The target is the CRISPR-associated endonuclease Cas2 from Vibrio alfacsensis, or a domain of it: MLVLACFDIEDDKTRRQVGHLLGGYGDRVQRSVFEVLFKNPQECKKVFDDLMNIIDDGDDLRFYPLCKRCADKAVGSIENPGDLNRPLVI

The starting binder is a nanobody: QVQLQESGGGLVQAGGSLRLSCAASGSDFIFKRMGWYRQAPGKLRELVAAITGNGKTEYADSVKGRFTISRDNAKNTVYLQMNSLKAEDTAVYYCNAIYKSGYDEYDYWGQGTQVTVSS

This is the structural model for those sequences.
Amino acid sequence: MLVLACFDIEDDKTRRQVGHLLGGYGDRVQRSVFEVLFKNPQECKKVFDDLMNIIDDGDDLRFYPLCKRCADKAVGSIENPGDLNRPLVI
Amino acid sequence: QVQLQESGGGLVQAGGSLRLSCAASGSDFIFKRMGWYRQAPGKLRELVAAITGNGKTEYADSVKGRFTISRDNAKNTVYLQMNSLKAEDTAVYYCNAIYKSGYDEYDYWGQGTQVTVSS
């Protein structure tokens, strides 16, 4: 299950904590954007809930699930956006 | 099943120190809040210290400057360092953890550990 995880977090310590957790599931592709791979929707929900328990009320966290068809059409100035070089479970 | 296991309680002389630990098992949740409550005989349970998922702390006035709460996310464990212990700190200390999922809150409690401060 490929997900684009985006965040806007004011506190530096909290932002690093979120980035470190997401780094266990995928790669940082921009300062506050990760491309992550979850095994199933239950893992996605659990990780989202854990991150919601870390951030403050004014912080913004978003998960955008990407289907394989949509991910295969991704474009960017950097080579192969949305390609994790691993089997995807969607 | 989420279970909270306290340890580190016991008998200590006034002015001494103890370190309480509480390990969460049965999940790898990141709790919104973990903390310590205490209850002395004939008294109401009271907050001692709490720590949030991003490390913000709260202390009861009676323990400020003497007690320090900390959290180890890798071990899913919260600690209470208790220094300069007084007789009035004698109580059963309970670990508490709150997990939030959407609009639902799940409240977990340990069985408690006895702390006794002697003169």

The site on the target comprises the helical residues K13, T14, Q17, L21, K45, K46, D49, D50, M52, N53 and I54, and the loop residues D11, I55 and D56. Numbering is sequential along each chain, with no antibody scheme. All structures and binding effects here are model predictions, and experiments might show otherwise.

At the start, the binder's CDR1 meets target K46, D50, N53 and I54 through D28, I30 and K32. Its CDR2 reaches target T14, Q17, I54 and D56 through G53, N54 and K56. Its CDR3 faces target K45, D49, D50 and N53 through Y99, K100 and S101. All mutations are in the binder, and each mutant is built on the running best and compared with it.

Q: What does G55D/K56R do in CDR2?

A: The mutant is predicted to bind better and becomes the running best. Binder G55 has no steady contact, whereas D55 forms a salt bridge with target K13. Binder R56 keeps the lysine's salt bridge to target D56. The added charge pair is a plausible cause, though neither mutation is tested alone.

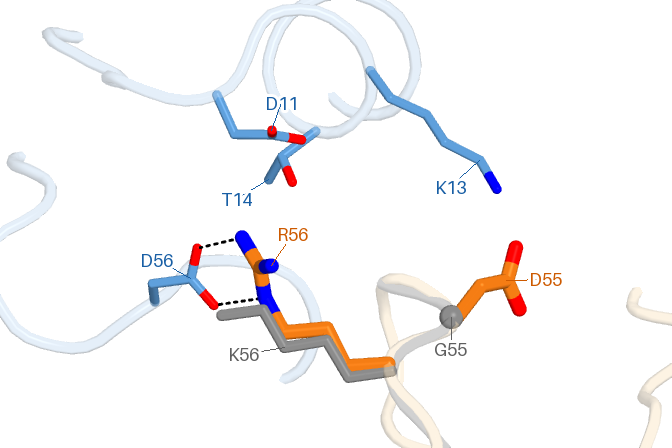
G55D/K56R is shown by target D11, K13, T14 and D56, with old side chains in gray, new ones in orange and target residues in blue. Throughout, dashed lines are the polar contacts of just the one model drawn; the text counts only contacts that most of the models share.

Q: How does G53R, in CDR2, affect binding?

A: Computed binding goes down sharply. The glycine's backbone hydrogen bond to target Q17 gives way to an arginine that pairs with target D50 and rests against target I54. Binder K32 and G102 gain hydrogen bonds, but D28 loses its hold on target K46, and I30 its backbone bond to target D50. The long side chain seems to make room for itself at CDR1's expense.

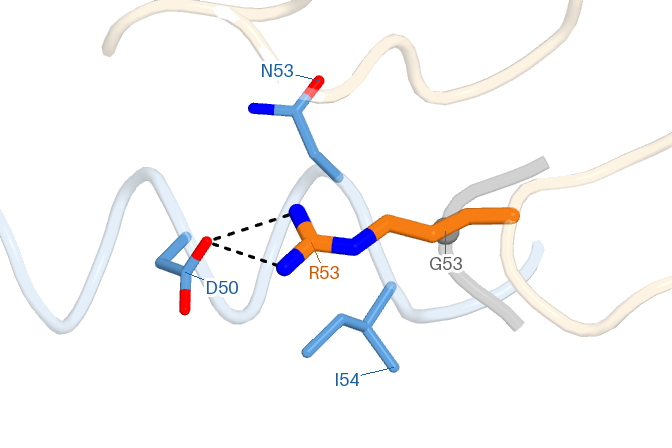
G53R is shown with target D50, N53 and I54.

Q: What happens with N54Y in CDR2?

A: It is predicted to bind far more weakly. Binder N54 hydrogen-bonds to target T14, D56 and the backbone of I54, while fitting against T14 and I54. The tyrosine mutant has no reliable pose, so its contacts are unknown. An aromatic ring probably cannot reproduce the bonding geometry of the compact amide.

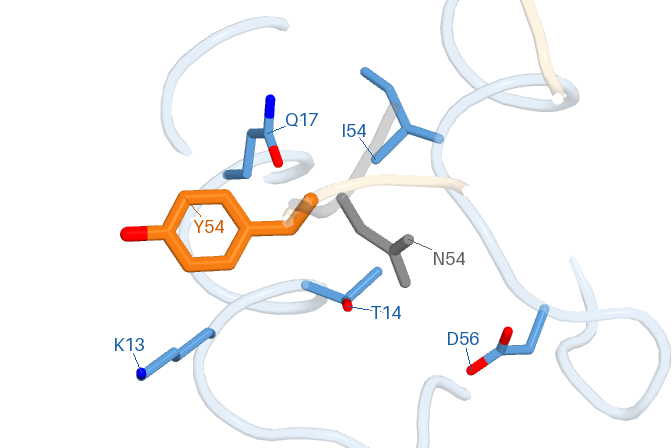
N54Y appears beside target K13, T14, Q17, I54 and D56.

Q: What about N54G/S101G, in CDR2 and CDR3?

A: The pair is predicted to destabilize the complex greatly. Binder G54 only grazes target Q17, N53 and I54, and G101 lacks the serine's hydrogen bonds to target K45 and D49. Binder K32 also loses its bond to the backbone of target I55, although R56 packs against target D56. Removing polar side chains from both loops likely explains the drop, in unknown shares.

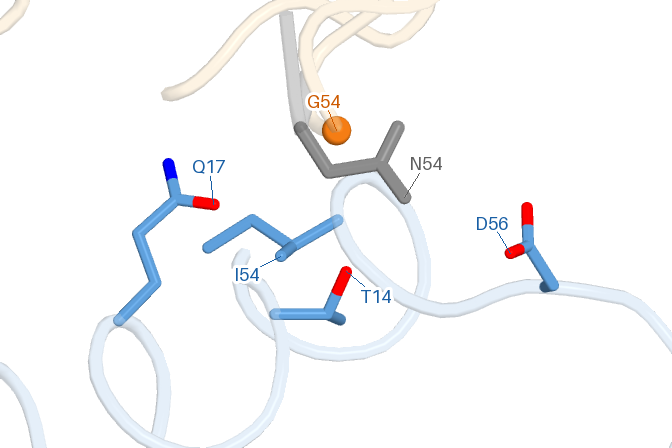
N54G is shown with target T14, Q17, I54 and D56.

Q: How does G53F/S101V fare?

A: It is predicted to bind worse. Binder F53 lies against target Q17 and I54 in place of the backbone bond to Q17, and V101, lacking a hydroxyl, hardly reaches target K45 and D49. Salt bridges appear from binder K32 to target D57 and from R56 to target D11, but binder D28 and I30 lose their backbone bonds. The new contacts apparently do not repay the lost hydrogen bonds.

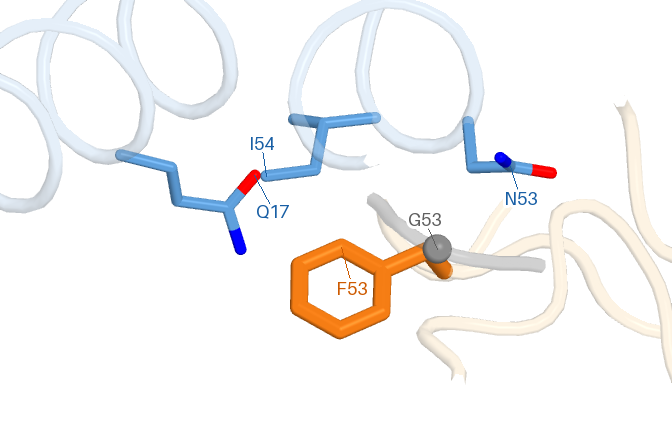
G53F is drawn near target Q17, N53 and I54.

Q: What is the effect of I30V/F31I in CDR1?

A: Computed binding falls steeply, and the mutant cannot be placed with confidence. Binder I30 packs against target D50 and I54 and makes backbone bonds to D50 and N53, while F31 only brushes target N53. The shorter valine may loosen that fit, or losing the ring may reshape the loop; the pair cannot tell these apart.

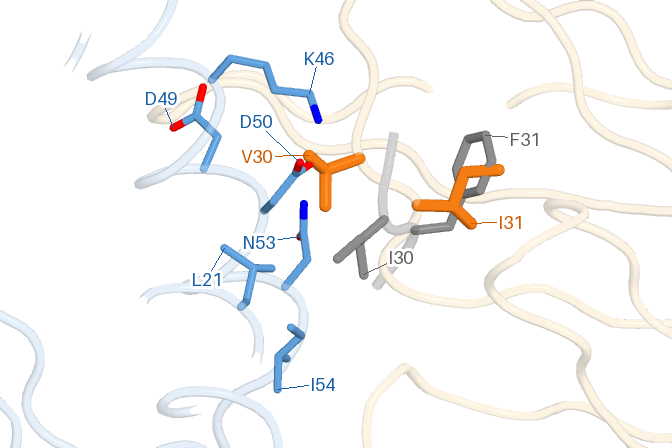
I30V/F31I is laid onto the earlier design's pose, with target L21, K46, D49, D50, N53 and I54.

Q: What does G53L/N54H do in CDR2?

A: It is predicted to bind much worse, with no dependable pose. The mutations add bulk where the binder's glycine backbone meets target Q17, and replace the amide that bonds to target T14, I54 and D56. Either could be responsible, since other single changes at both positions are also costly.

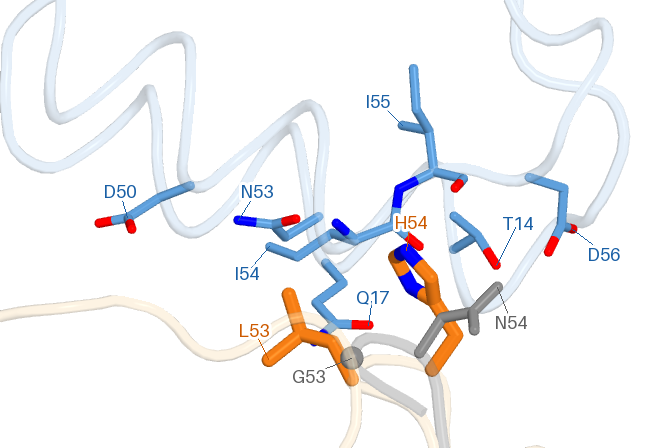
G53L/N54H is overlaid on the earlier design's pose, with target T14, Q17, D50, N53, I54, I55 and D56.

Q: How does R56K/S101R compare with the running best?

A: It is predicted to diminish binding. Binder K56 still pairs with target D56, while R101 trades the serine's hydrogen bonds to target K45 and D49 for a salt bridge with D49 alone. Binder K32 gains a backbone bond to target N53, but D28 and I30 lose backbone bonds and D55 parts from target K13. A small hydroxyl may suit this mixed-charge spot better than a long cation.

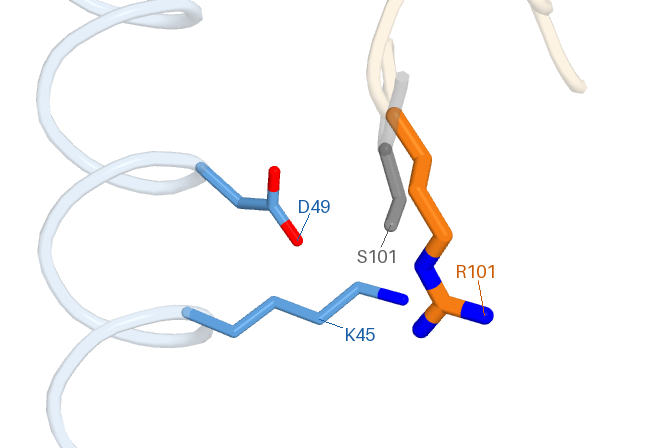
S101R is shown with target K45 and D49.

Q: What follows from K32S/K100N, in CDR1 and CDR3?

A: Computed binding drops a long way, and no trustworthy pose emerges. In the running best, binder K32 lies against target N53 and bonds to the backbone of target I55, while K100 makes a backbone bond to target N53. Serine may be too short to replace K32, but both mutations also remove positive charge near an acidic surface, so the cause stays open.

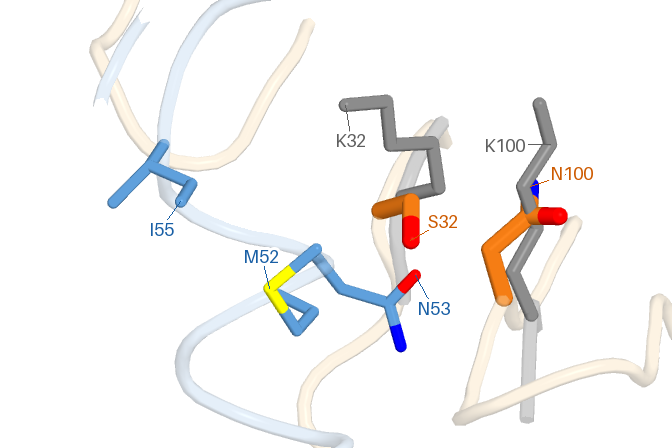
K32S/K100N is laid onto the earlier design's pose, with target M52, N53 and I55.

Q: What does F31Y/Y103S do, in CDR1 and CDR3?

A: This mutant is predicted to bind more tightly and becomes the running best. Binder Y31 only skims target N53, as the phenylalanine does, and position 103 has no steady contact before or after. The salt bridge from binder D55 to target K13 even disappears. The contacts do not explain the gain.

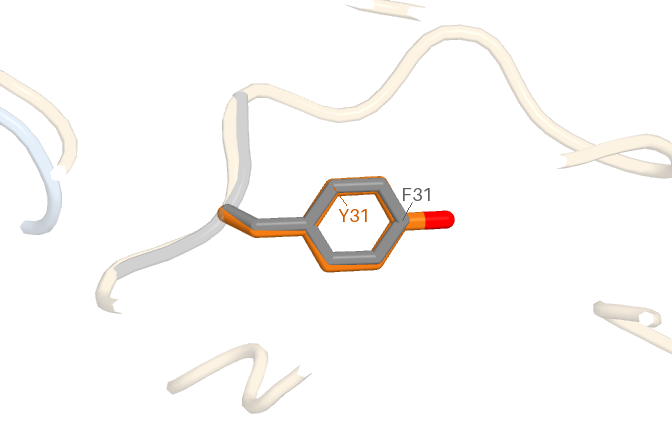
F31Y is shown with no target residue close enough to be drawn.

Q: What is the result of G102I in CDR3?

A: Computed binding goes down. Binder G102 makes only light contact with target D49, whereas I102 forms a backbone bond to it, and binder D55 regains target K13. However, neighboring S101 loses its hydrogen bonds to target K45 and D49. The glycine's flexibility may be what lets the loop aim that serine.

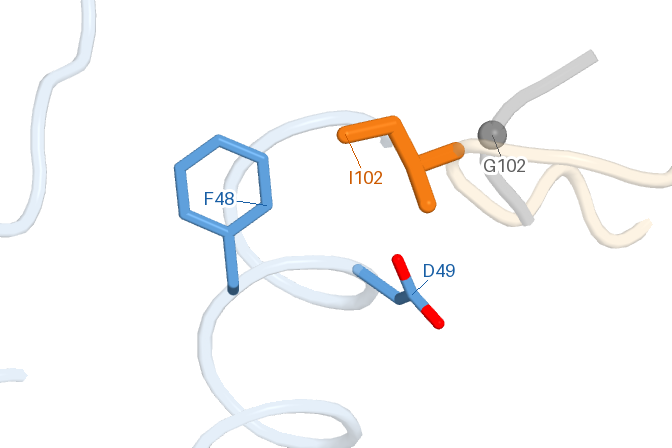
G102I is drawn beside target F48 and D49.

Q: How does N54K fare in CDR2?

A: It is predicted to bind far worse. The lysine forms a salt bridge with target D56 and packs against target I54 and D56, but the asparagine's hydrogen bonds to T14 and the I54 backbone are gone. Binder K32 also lets go of target I55, while Y99 gains packing with target D49. As the other replacements at this position suggest, the amide's exact fit seems to be what matters.

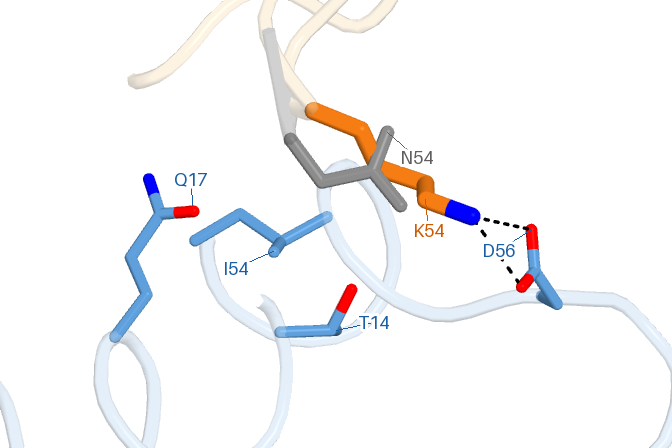
N54K is shown with target T14, Q17, I54 and D56.

Q: What happens with F29L in CDR1?

A: It is predicted to destabilize the complex severely. Binder F29 has only marginal contact with target D50, and L29 has no steady contact, yet the pose shifts. Binder Y31 now packs against target L21, D50 and I54, while D28 loses its backbone bond to target K46 and I30 loses its grip on target D50. The phenylalanine may support the loop shape that positions its neighbors.

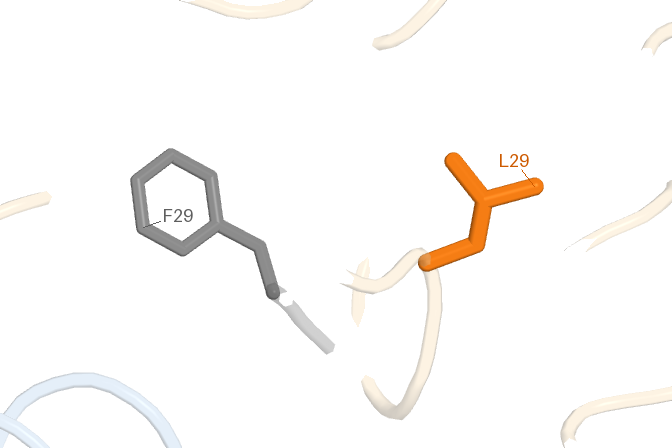
F29L is shown with the old binder laid onto the new pose and no target residue near enough to draw.

Q: What about D28A/S101R, in CDR1 and CDR3?

A: The mutant is predicted to bind more weakly. Binder A28 keeps the backbone bond to target K46, though it has no charge to attract that lysine. Binder R101 pairs with target D49 but brings its positive charge close to target K45, which the serine hydrogen-bonds. Repulsion there is a plausible cost, although D28A may contribute.

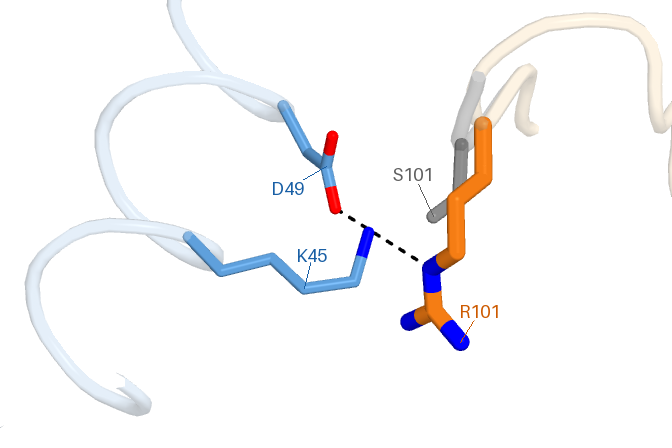
S101R appears next to target K45 and D49.

Q: What does R56K/S101R do now that the running best carries F31Y/Y103S?

A: Computed binding goes down heavily, and the pose is too uncertain to read. The mutations alter the binder's partner for target D56 and remove the hydroxyl that bonds to target K45 and D49. The direction matches the earlier test of this pair, but the contacts cannot say why the loss is larger.

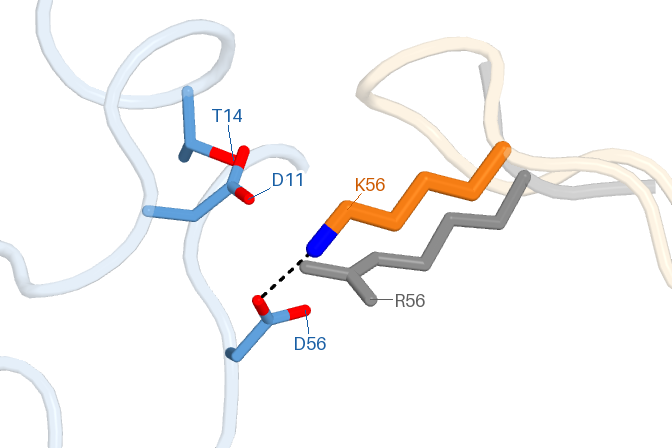
R56K is shown with target D11, T14 and D56.

Q: How does F29T/S101R affect the complex?

A: It is predicted to bind worse. Binder T29 gains a hydrogen bond to target D50, while Y99 loses its own to that residue. A backbone bond to target N53 passes from binder I30 to K32. Binder R101 sits near the like charge of target K45, this time without a salt bridge to D49. Either that repulsion or the missing ring at position 29 could be the cause.

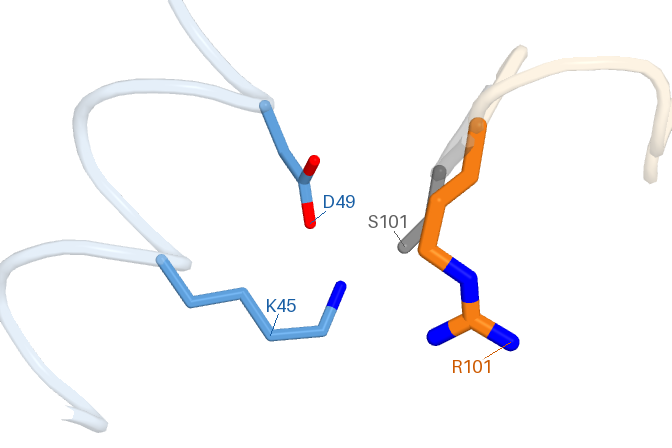
S101R is drawn with target K45 and D49.

Q: What does Y99R do in CDR3?

A: It is predicted to boost binding and becomes the running best. Binder Y99 hydrogen-bonds to target D50 and rests on target N53, whereas R99 forms a salt bridge with target D49. Binder D55 also recovers its bridge to target K13. Arginine probably suits this position because it reaches D49 while leaving binder S101 bonded to target K45 and D49.

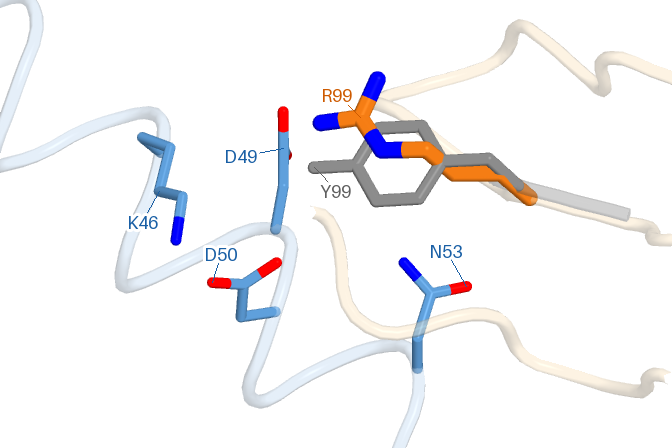
Y99R is shown with target K46, D49, D50 and N53.

Q: What is the effect of I30T/Y31F in CDR1?

A: The mutant is predicted to bind more weakly. Binder T30 still packs against target D50 and I54 and keeps the backbone bond to D50, but loses the one to target N53. Binder F31, like the tyrosine, only grazes N53. Binder R56 gains a salt bridge to target D11 as D55 loses target K13. A smaller, more polar residue may fit less well against target I54, though the lost tyrosine hydroxyl could also count.

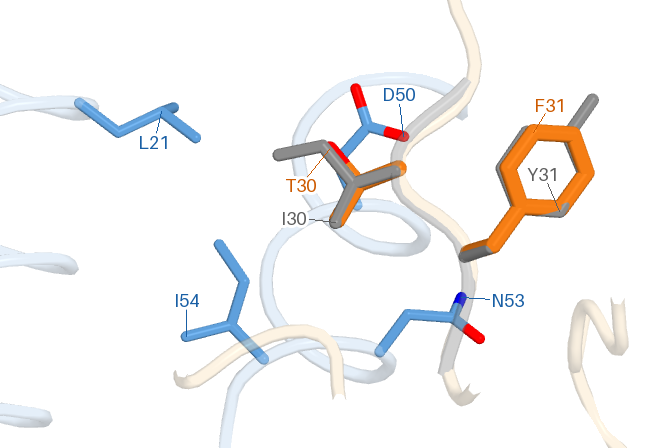
I30T/Y31F is shown with target L21, D50, N53 and I54.

The best design overall carries F31Y/G55D/K56R/Y99R/Y103S. It has a confidently modelled interface and is predicted to bind far better than the starting nanobody: QVQLQESGGGLVQAGGSLRLSCAASGSDFIYKRMGWYRQAPGKLRELVAAITGNDRTEYADSVKGRFTISRDNAKNTVYLQMNSLKAEDTAVYYCNAIRKSGSDEYDYWGQGTQVTVSS

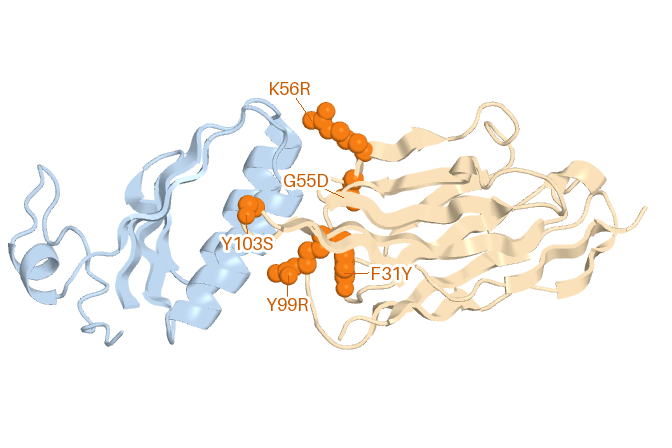
The whole final complex is shown with the target in pale blue, the binder in pale orange and the side chains that differ from the start as orange spheres.

For this target, the predictions favor a closely fitted polar interface flanked by complementary charges. In CDR2, they favor glycine at binder position 53, whose backbone meets target Q17, and asparagine at 54, bonding to target T14, I54 and D56. An acid at 55 and arginine at 56, introduced together, face target K13 and D56, although the K13 bridge comes and goes.

In the binder's CDR1, the favored arrangement has an acid at 28 near target K46, phenylalanine at 29 as a likely support, isoleucine at 30 against target D50 and I54, and lysine at 32 by target N53 and I55. In CDR3, it has arginine at 99 for target D49, the backbone of K100 bonded to target N53, serine at 101 between target K45 and D49, and glycine at 102. Binder Y31 and S103 are favored as a pair, for reasons the contacts do not reveal.

The predictions argue against bulk at binder position 53 or 102, against replacing binder N54 or shrinking F29, and against arginine at 101, although that mutation is only ever tested alongside another. A new salt bridge tends not to pay when it displaces the hydrogen bonds that seat the loops on the target.